# A nanobody against a bacterial DUF4258 protein

The target is a DUF4258 domain-containing protein from bacteria.

Target sequence: MNIEFSRHALRRIKLYGISESDVKKIIAKSKKLNKGYNEIIEPVPNFKYPIKVVLTREDDYLTIITAYPLKRGLK

Starting nanobody, numbered sequentially along the chain: QVQLQESGGGLVQPGGSLRLSCAASGRISSIFADSWFRQAPGKEREFVAVANWEIGMTFYADSVQGRFTVSRDDAKNTVYLQMNSLKPEDTAVYYCAIELLDDDGVLYQYWGQGTQVTVSS

Backbone model:
Amino acid sequence: MNIEFSRHALRRIKLYGISESDVKKIIAKSKKLNKGYNEIIEPVPNFKYPIKVVLTREDDYLTIITAYPLKRGLK
Amino acid sequence: QVQLQESGGGLVQPGGSLRLSCAASGRISSIFADSWFRQAPGKEREFVAVANWEIGMTFYADSVQGRFTVSRDDAKNTVYLQMNSLKPEDTAVYYCAIELLDDDGVLYQYWGQGTQVTVSS
Repeated sequence: MNIEFSRHALRRIKLYGISESDVKKIIAKSKKLNKGYNEIIEPVPNFKYPIKVVLTREDDYLTIITAYPLKRGLK
Repeated sequence: QVQLQESGGGLVQPGGSLRLSCAASGRISSIFADSWFRQAPGKEREFVAVANWEIGMTFYADSVQGRFTVSRDDAKNTVYLQMNSLKPEDTAVYYCAIELLDDDGVLYQYWGQGTQVTVSS
């Protein structure tokens, strides 16, 4: 799998203190990635909230669109 | 706090159309994304569509591409899923979800309770 980060994704992960390595580990834990749009939500050590990674897949190429911490809403 | 309420589901014949609505109430801050998911009996919930406002892009699952369209009415805080050329495999409970950016820069995800869509002769 070849992983490329969009410029937006690089800015977003920097904002939240998420490393490229963190994102790659989240992807490696995913069981299956669909062709096209994907969302992966995983807890990561040292982060208060799970990290959501948004990416697109074409063949063996993944483009990271964005990543951010995501808290489920309270009712 | 935010509450989401889906509506517009029902029984429709194959080839028909429905428009689902997802009305948001409560404190609606910066909307990051509006999403639709569905879950058929005995299956895992699956992605249908997302309008991601941060990147200005809308994505659809391959199975609905060209038949379903997401739109939004900001004045009503309501997002729509227009479903055309409906097929029996579109039968599912449809859920909307919204992601909001709060004052602290944290993204919060809220879900509706779902609306049933049944496509049958």

All structures and binding outcomes here are computed predictions, not measurements.

## The CDR2 loop

Problem: What happens when the binder's CDR2 takes the substitution phenylalanine 59 to valine?

Solution: Predicted binding is greatly reduced. Phe59 rests against target Tyr37, whereas the valine variant cannot be placed reliably. Valine probably lacks the reach and flat surface to meet that ring.

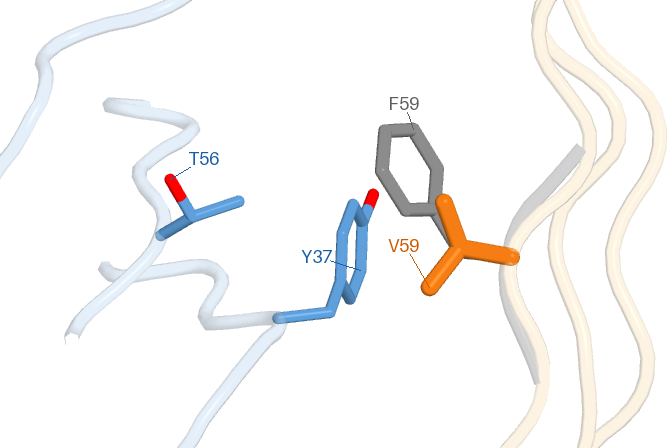
Phenylalanine 59 to valine is overlaid on the parent's pose near target Tyr37 and Thr56, with the old side chain gray, the new one orange and target residues blue. Throughout, dashed lines are the polar contacts of just the one model drawn; some don't hold up in repeat predictions, and the text doesn't count them.

Problem: What about glutamate 54 to glutamine with phenylalanine 59 to leucine, both in CDR2?

Solution: Again predicted binding is sharply reduced, and the binding position becomes uncertain. In the parent sequence, Glu54 hydrogen-bonds to target His8 and forms a salt bridge with Arg12. A charge and an aromatic ring disappear together, so neither can take the blame alone.

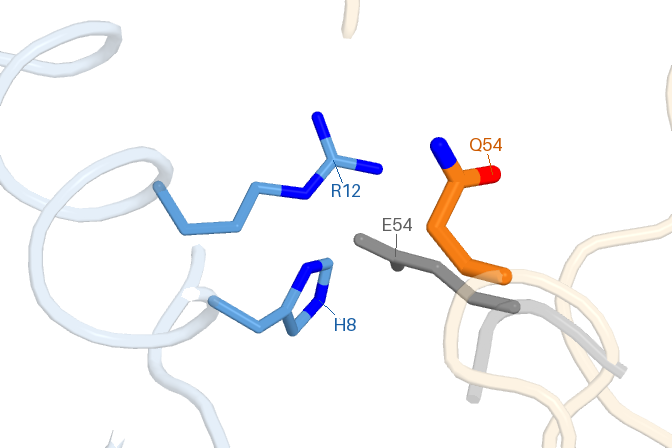
Glutamate 54 to glutamine is shown with target His8 and Arg12.

## The CDR1 and CDR3 loops

Problem: How does the binder fare with phenylalanine 32 to tyrosine in CDR1 and leucine 107 to lysine in CDR3?

Solution: The pair leaves predicted binding reduced. Both original side chains lie against target Tyr68, and the Leu107 backbone pairs with that of target Lys71. The variant has no dependable pose, and either substitution could be responsible.

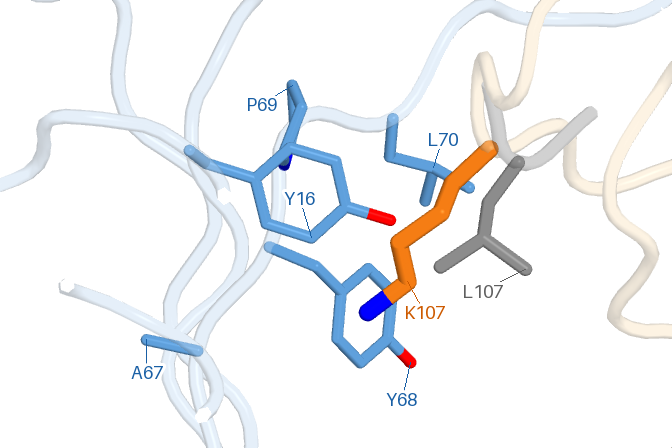
Leucine 107 to lysine is overlaid on the parent's pose near target Tyr68, Pro69 and Leu70.

Problem: Does tyrosine 110 to methionine, in CDR3, matter?

Solution: Predicted binding is strongly reduced. Tyr110 only grazes target Leu74, so its contacts do not explain why the complex becomes uncertain. Perhaps the ring supports the shape of CDR3.

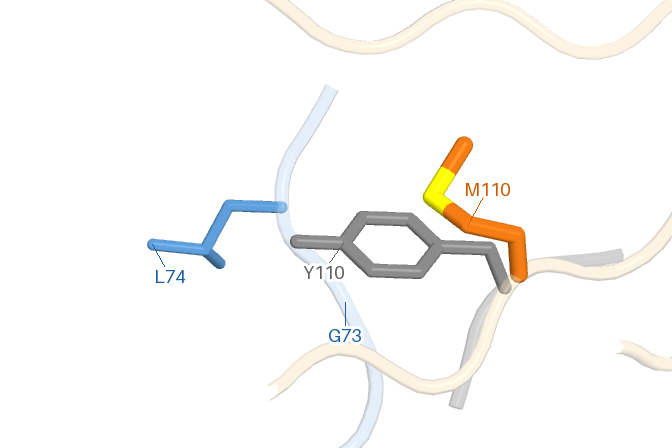
Tyrosine 110 to methionine is overlaid on the parent's pose beside target Gly73 and Leu74.

Problem: What follows from glutamate 99 to serine in CDR3?

Solution: Predicted binding is reduced. Glu99 forms a salt bridge with target Lys52, hydrogen-bonds to Tyr68 and lies against Tyr68 and Leu70. Serine is short and uncharged, which may be why no convincing pose emerges.

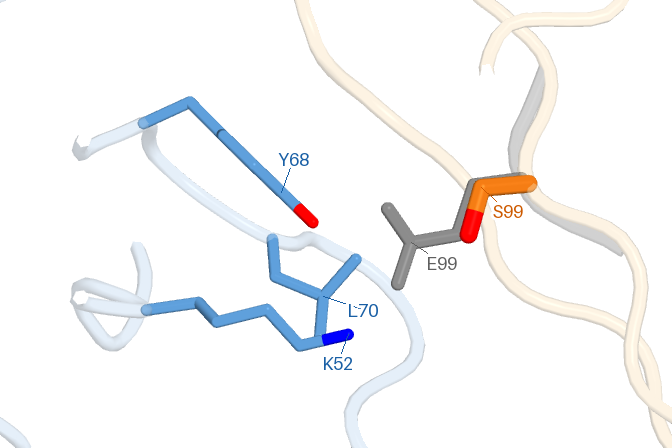
Glutamate 99 to serine is shown with target Lys52, Tyr68 and Leu70.

Problem: And leucine 107 to arginine, in the same loop?

Solution: Here predicted binding is heavily reduced, with no trustworthy placement. Leucine offers target Tyr68 a nonpolar surface. A long, positive side chain probably suits that spot poorly, especially with target Lys52 and Lys71 nearby.

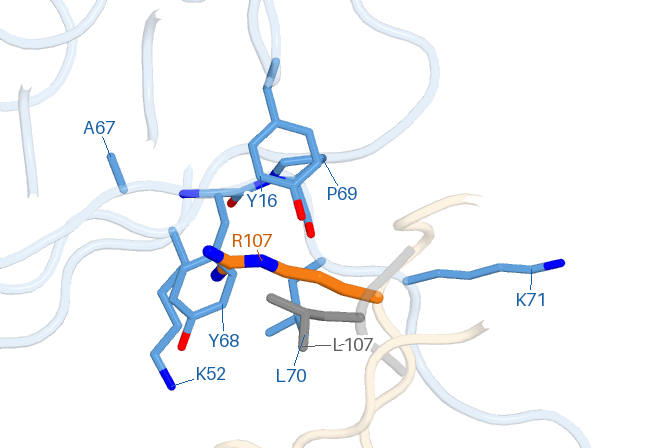
Leucine 107 to arginine is overlaid on the parent's pose near target Lys52, Tyr68 and Lys71.

Problem: What does glutamine 109 to arginine do in CDR3?

Solution: Predicted binding is greatly improved, and this becomes the parent sequence. Gln109 touched target Leu70 and hydrogen-bonded to Arg72 and the Lys71 backbone. Arginine trades these for a salt bridge with target Glu39, despite approaching the positive Lys52. Binder Glu54, Tyr108 and Trp111 also gain packing on target Arg12, Gly73 and Lys75 respectively, so the benefit may extend beyond the charge pair.

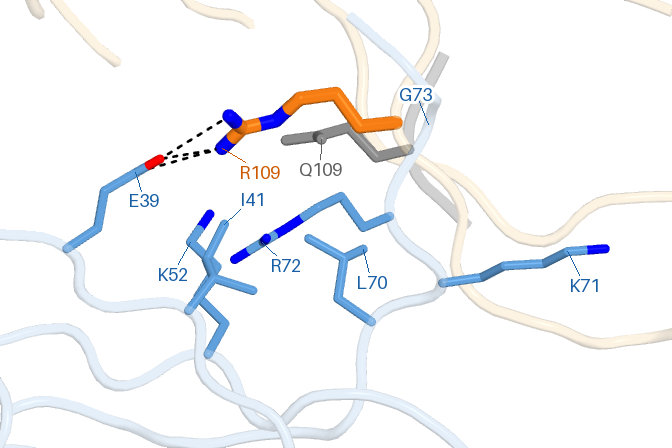
Glutamine 109 to arginine is shown with target Glu39, Lys52, Leu70, Lys71 and Arg72.

Problem: How does phenylalanine 32 to tyrosine behave alone in CDR1?

Solution: This step gives reduced predicted binding. Phe32 has no consistent target contact in this parent sequence, while tyrosine reaches target Tyr68. The added contact does not account for the decline.

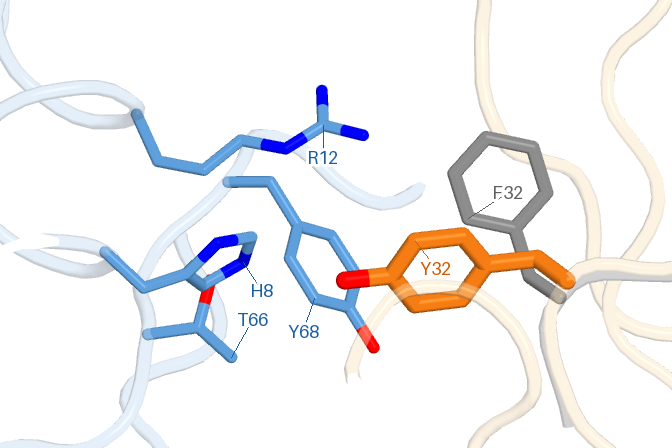
Phenylalanine 32 to tyrosine is shown with target His8, Arg12, Thr66 and Tyr68.

## CDR2 and the target's strands

Problem: What is the effect of glutamate 54 to asparagine in CDR2?

Solution: Predicted binding is essentially unchanged, and the parent sequence stays. Asparagine keeps the hydrogen bond to target His8 but gives up the Arg12 salt bridge and the Thr66 contacts, while binder Val106 gains contact with target Pro69. That salt bridge appears dispensable here.

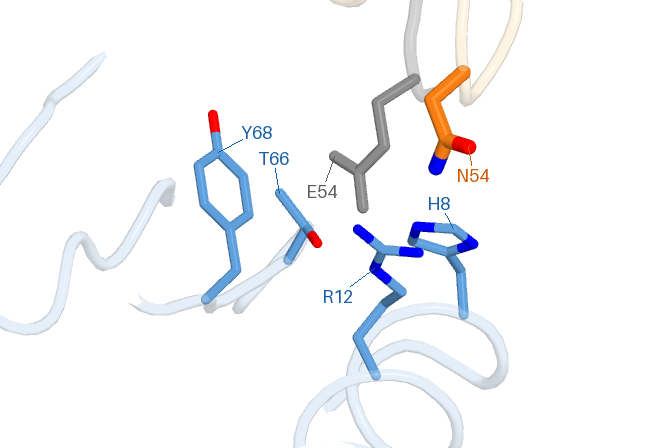
Glutamate 54 to asparagine is shown with target His8, Arg12 and Thr66.

Problem: What comes of valine 50 to isoleucine, at the base of CDR2?

Solution: Predicted binding is reduced. Both side chains touch target Tyr37, and binder Arg109 even gains a backbone hydrogen bond with target Gly73. The contacts leave the result unexplained, though the extra carbon may fit poorly.

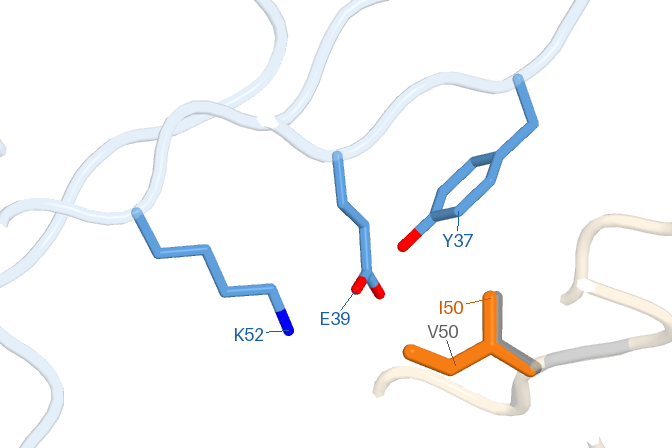
Valine 50 to isoleucine is shown with target Tyr37, Glu39 and Lys52.

Problem: How about asparagine 52 to phenylalanine in CDR2?

Solution: With predicted binding improved, this becomes the parent sequence. Asn52 made no lasting contact, but phenylalanine settles against target Tyr37 and Val54, plausibly covering unused nonpolar surface. Binder Phe59 gains contact with target Ile65 and binder Val106 with Pro69, although binder Glu54 loses its His8 hydrogen bond and Arg12 packing.

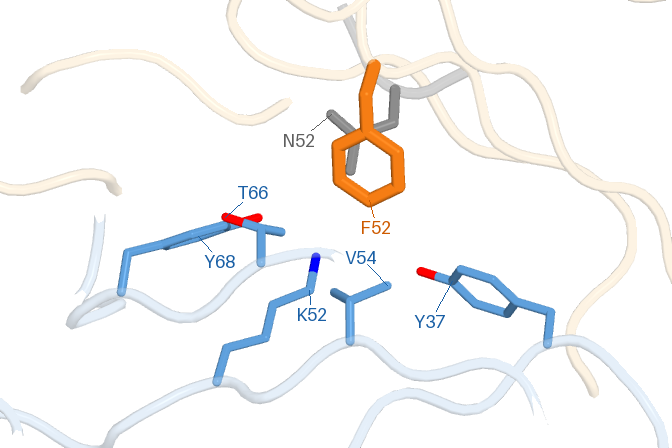
Asparagine 52 to phenylalanine is shown with target Tyr37, Val54 and Tyr68.

Problem: What if CDR2 takes phenylalanine 52 to arginine and phenylalanine 59 to tyrosine?

Solution: Predicted binding is much reduced. Arginine leaves target Tyr37 and only brushes Val54, Thr66 and Tyr68. Tyrosine keeps target Tyr37 and Thr56 but loses Ile65. Binder Asp102 and Asp104 also lose their salt bridges to target Lys71. Added polarity probably disfavors this patch, though the two effects cannot be separated.

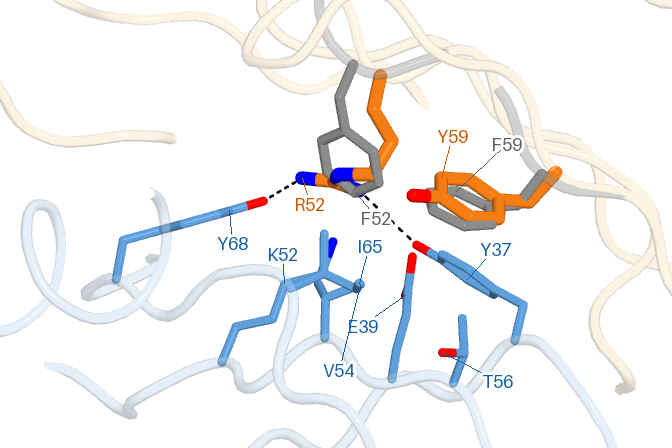
Phenylalanine 52 to arginine and phenylalanine 59 to tyrosine are shown with target Tyr37, Val54, Thr56 and Ile65.

## Across the three loops

Problem: With binder Phe52 in place, what does phenylalanine 32 to tyrosine do in CDR1?

Solution: This time predicted binding is about unchanged, and the substitution is not kept. Both rings lie against target Arg12 and Tyr68, and tyrosine adds hydrogen bonds to His8 and Thr66. These may merely replace bonds to water. The same substitution can evidently fare differently in different parents.

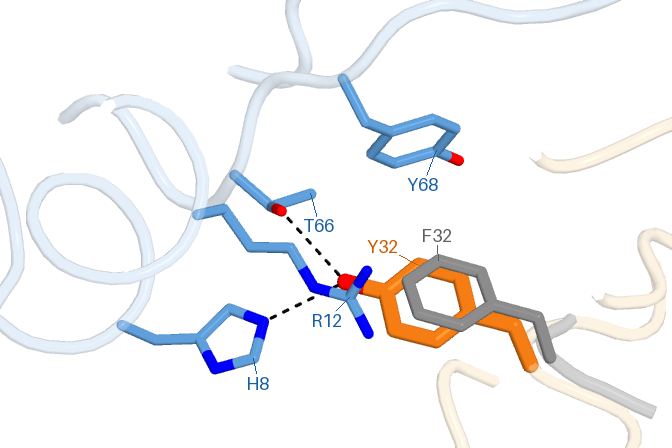
Phenylalanine 32 to tyrosine is shown with target His8, Arg12, Thr66 and Tyr68.

Problem: What results from leucine 101 to glutamate in CDR3?

Solution: Predicted binding is practically unchanged, so leucine stays. It has no regular target contact, and glutamate just skims target Tyr16, while binder Tyr108 leaves target Gly73. The position seems peripheral.

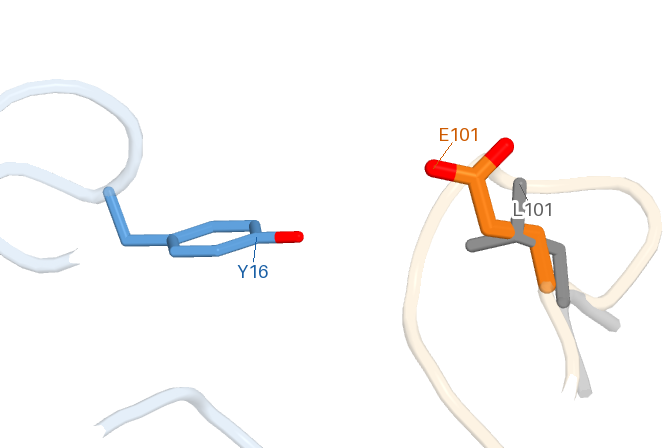
Leucine 101 to glutamate is shown with target Tyr16.

Problem: How do phenylalanine 59 to tyrosine in CDR2 and glutamate 99 to tyrosine in CDR3 work together?

Solution: Predicted binding is severely reduced, and no reliable arrangement is found. Tyr99 cannot reproduce the salt bridge to target Lys52, and Tyr59 brings a hydroxyl toward target Tyr37, Thr56 and Ile65. Either could contribute.

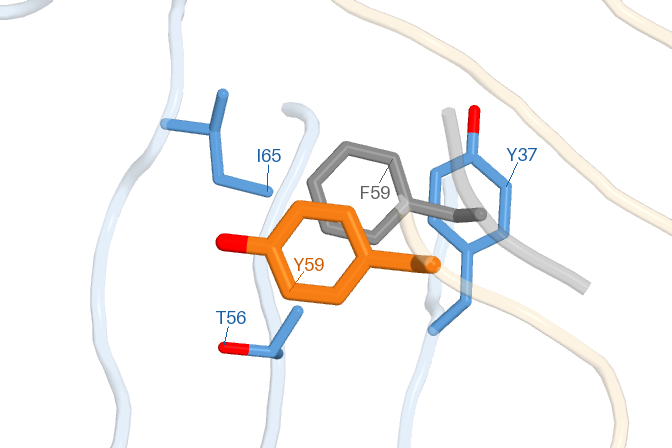
Phenylalanine 59 to tyrosine is shown with target Tyr37, Thr56 and Ile65.

Problem: What of phenylalanine 32 to tyrosine in CDR1 with leucine 107 to isoleucine in CDR3?

Solution: Predicted binding remains roughly unchanged, and neither is carried forward. Tyr32 again bonds to target His8 and Thr66. Ile107 preserves the contact with target Tyr68 and the Lys71 backbone pairing, and adds Leu70. Since Tyr32 alone is neutral in this parent, isoleucine appears tolerated, probably because it is nonpolar and leucine-sized.

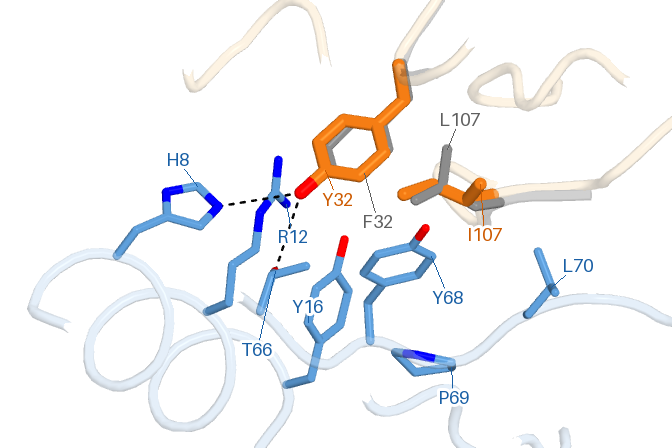
Leucine 107 to isoleucine and phenylalanine 32 to tyrosine are shown with target His8, Thr66, Tyr68 and Leu70.

Problem: What happens with phenylalanine 59 to isoleucine in CDR2 and aspartate 104 to valine in CDR3?

Solution: Together they leave predicted binding reduced. Isoleucine retains target Tyr37 but loses Thr56 and Ile65. Valine forfeits aspartate's hydrogen bond to target Tyr49 and salt bridge to Lys71. Binder Phe52 also slips off target Tyr37. Both substitutions remove contacts, and their shares are unknown.

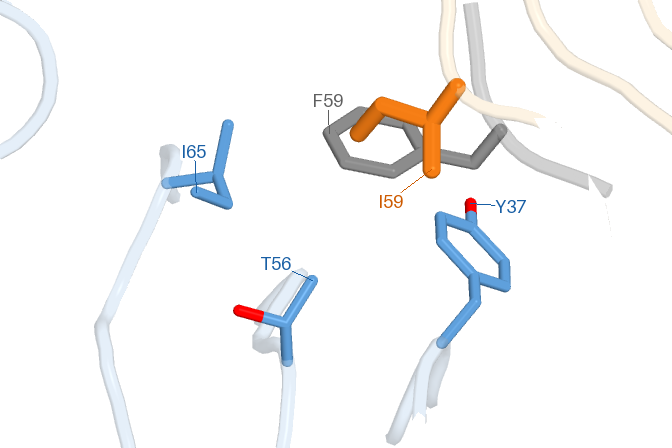
Phenylalanine 59 to isoleucine is shown with target Tyr37, Thr56 and Ile65.

Problem: How does CDR3 respond to valine 106 to glutamine with arginine 109 to glutamine?

Solution: Predicted binding is improved, and both enter the parent sequence. Gln106 keeps target Tyr49 but releases Pro69 and Lys71. The restored Gln109 gives up the salt bridge to target Glu39, escapes the like charge of Lys52, lies against Leu70 and Arg72, and pairs its backbone with Lys71 and Leu74. Binder Gly105 gains a backbone hydrogen bond to target Tyr16, while binder Asp102 and Asp104 lose their Lys71 salt bridges. Backbone pairing may outweigh those losses, but neither substitution is tested alone in this parent.

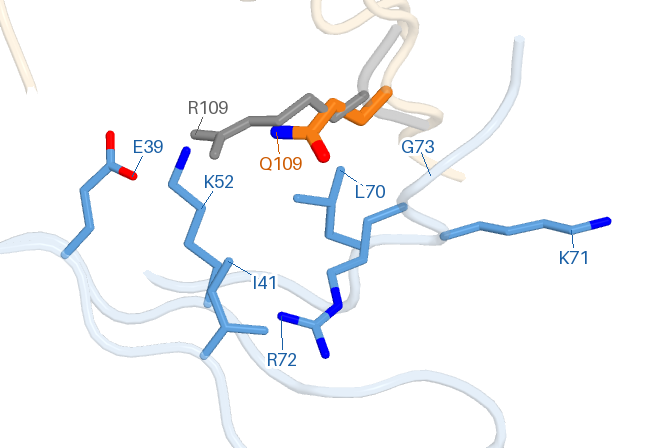
Arginine 109 to glutamine is shown with target Glu39, Lys52, Leu70, Lys71 and Arg72.

## The whole interface

The best design differs from the start by asparagine 52 to phenylalanine and valine 106 to glutamine. Its predicted binding is greatly improved, and its interface is modelled with confidence.

Final sequence: QVQLQESGGGLVQPGGSLRLSCAASGRISSIFADSWFRQAPGKEREFVAVAFWEIGMTFYADSVQGRFTVSRDDAKNTVYLQMNSLKPEDTAVYYCAIELLDDDGQLYQYWGQGTQVTVSS

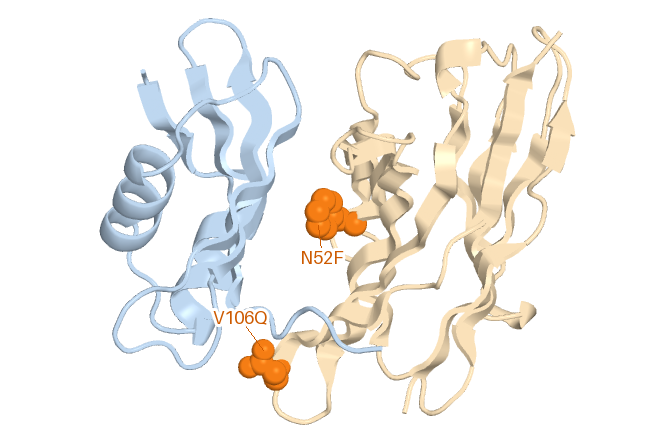
The final complex shows the target in pale blue and the binder in pale orange, with side chains that differ from the start as orange spheres.

The predictions favor nonpolar cover for target Tyr37, Val54, Thr56 and Ile65, supplied by binder Phe47, Val50, Phe52, Met57 and Phe59. Around target Tyr68, they favor Phe32, a leucine-like side chain at binder position 107, and Glu99 to pair with target Lys52.

Along target Leu70 to Leu74, they favor CDR3 backbone pairing through Leu107 and Gln109, with Tyr108 and Tyr110 alongside. Arg109 helps in the starting sequence, but glutamine prevails in the company of Phe52 and Gln106. Binder positions 54 and 101 show some freedom.

The predictions argue against replacing Phe59, Glu99 or Tyr110, enlarging Val50, or placing a positive charge at binder position 107. Arginine at binder position 52 also looks unfavorable, though it is tried only alongside another substitution.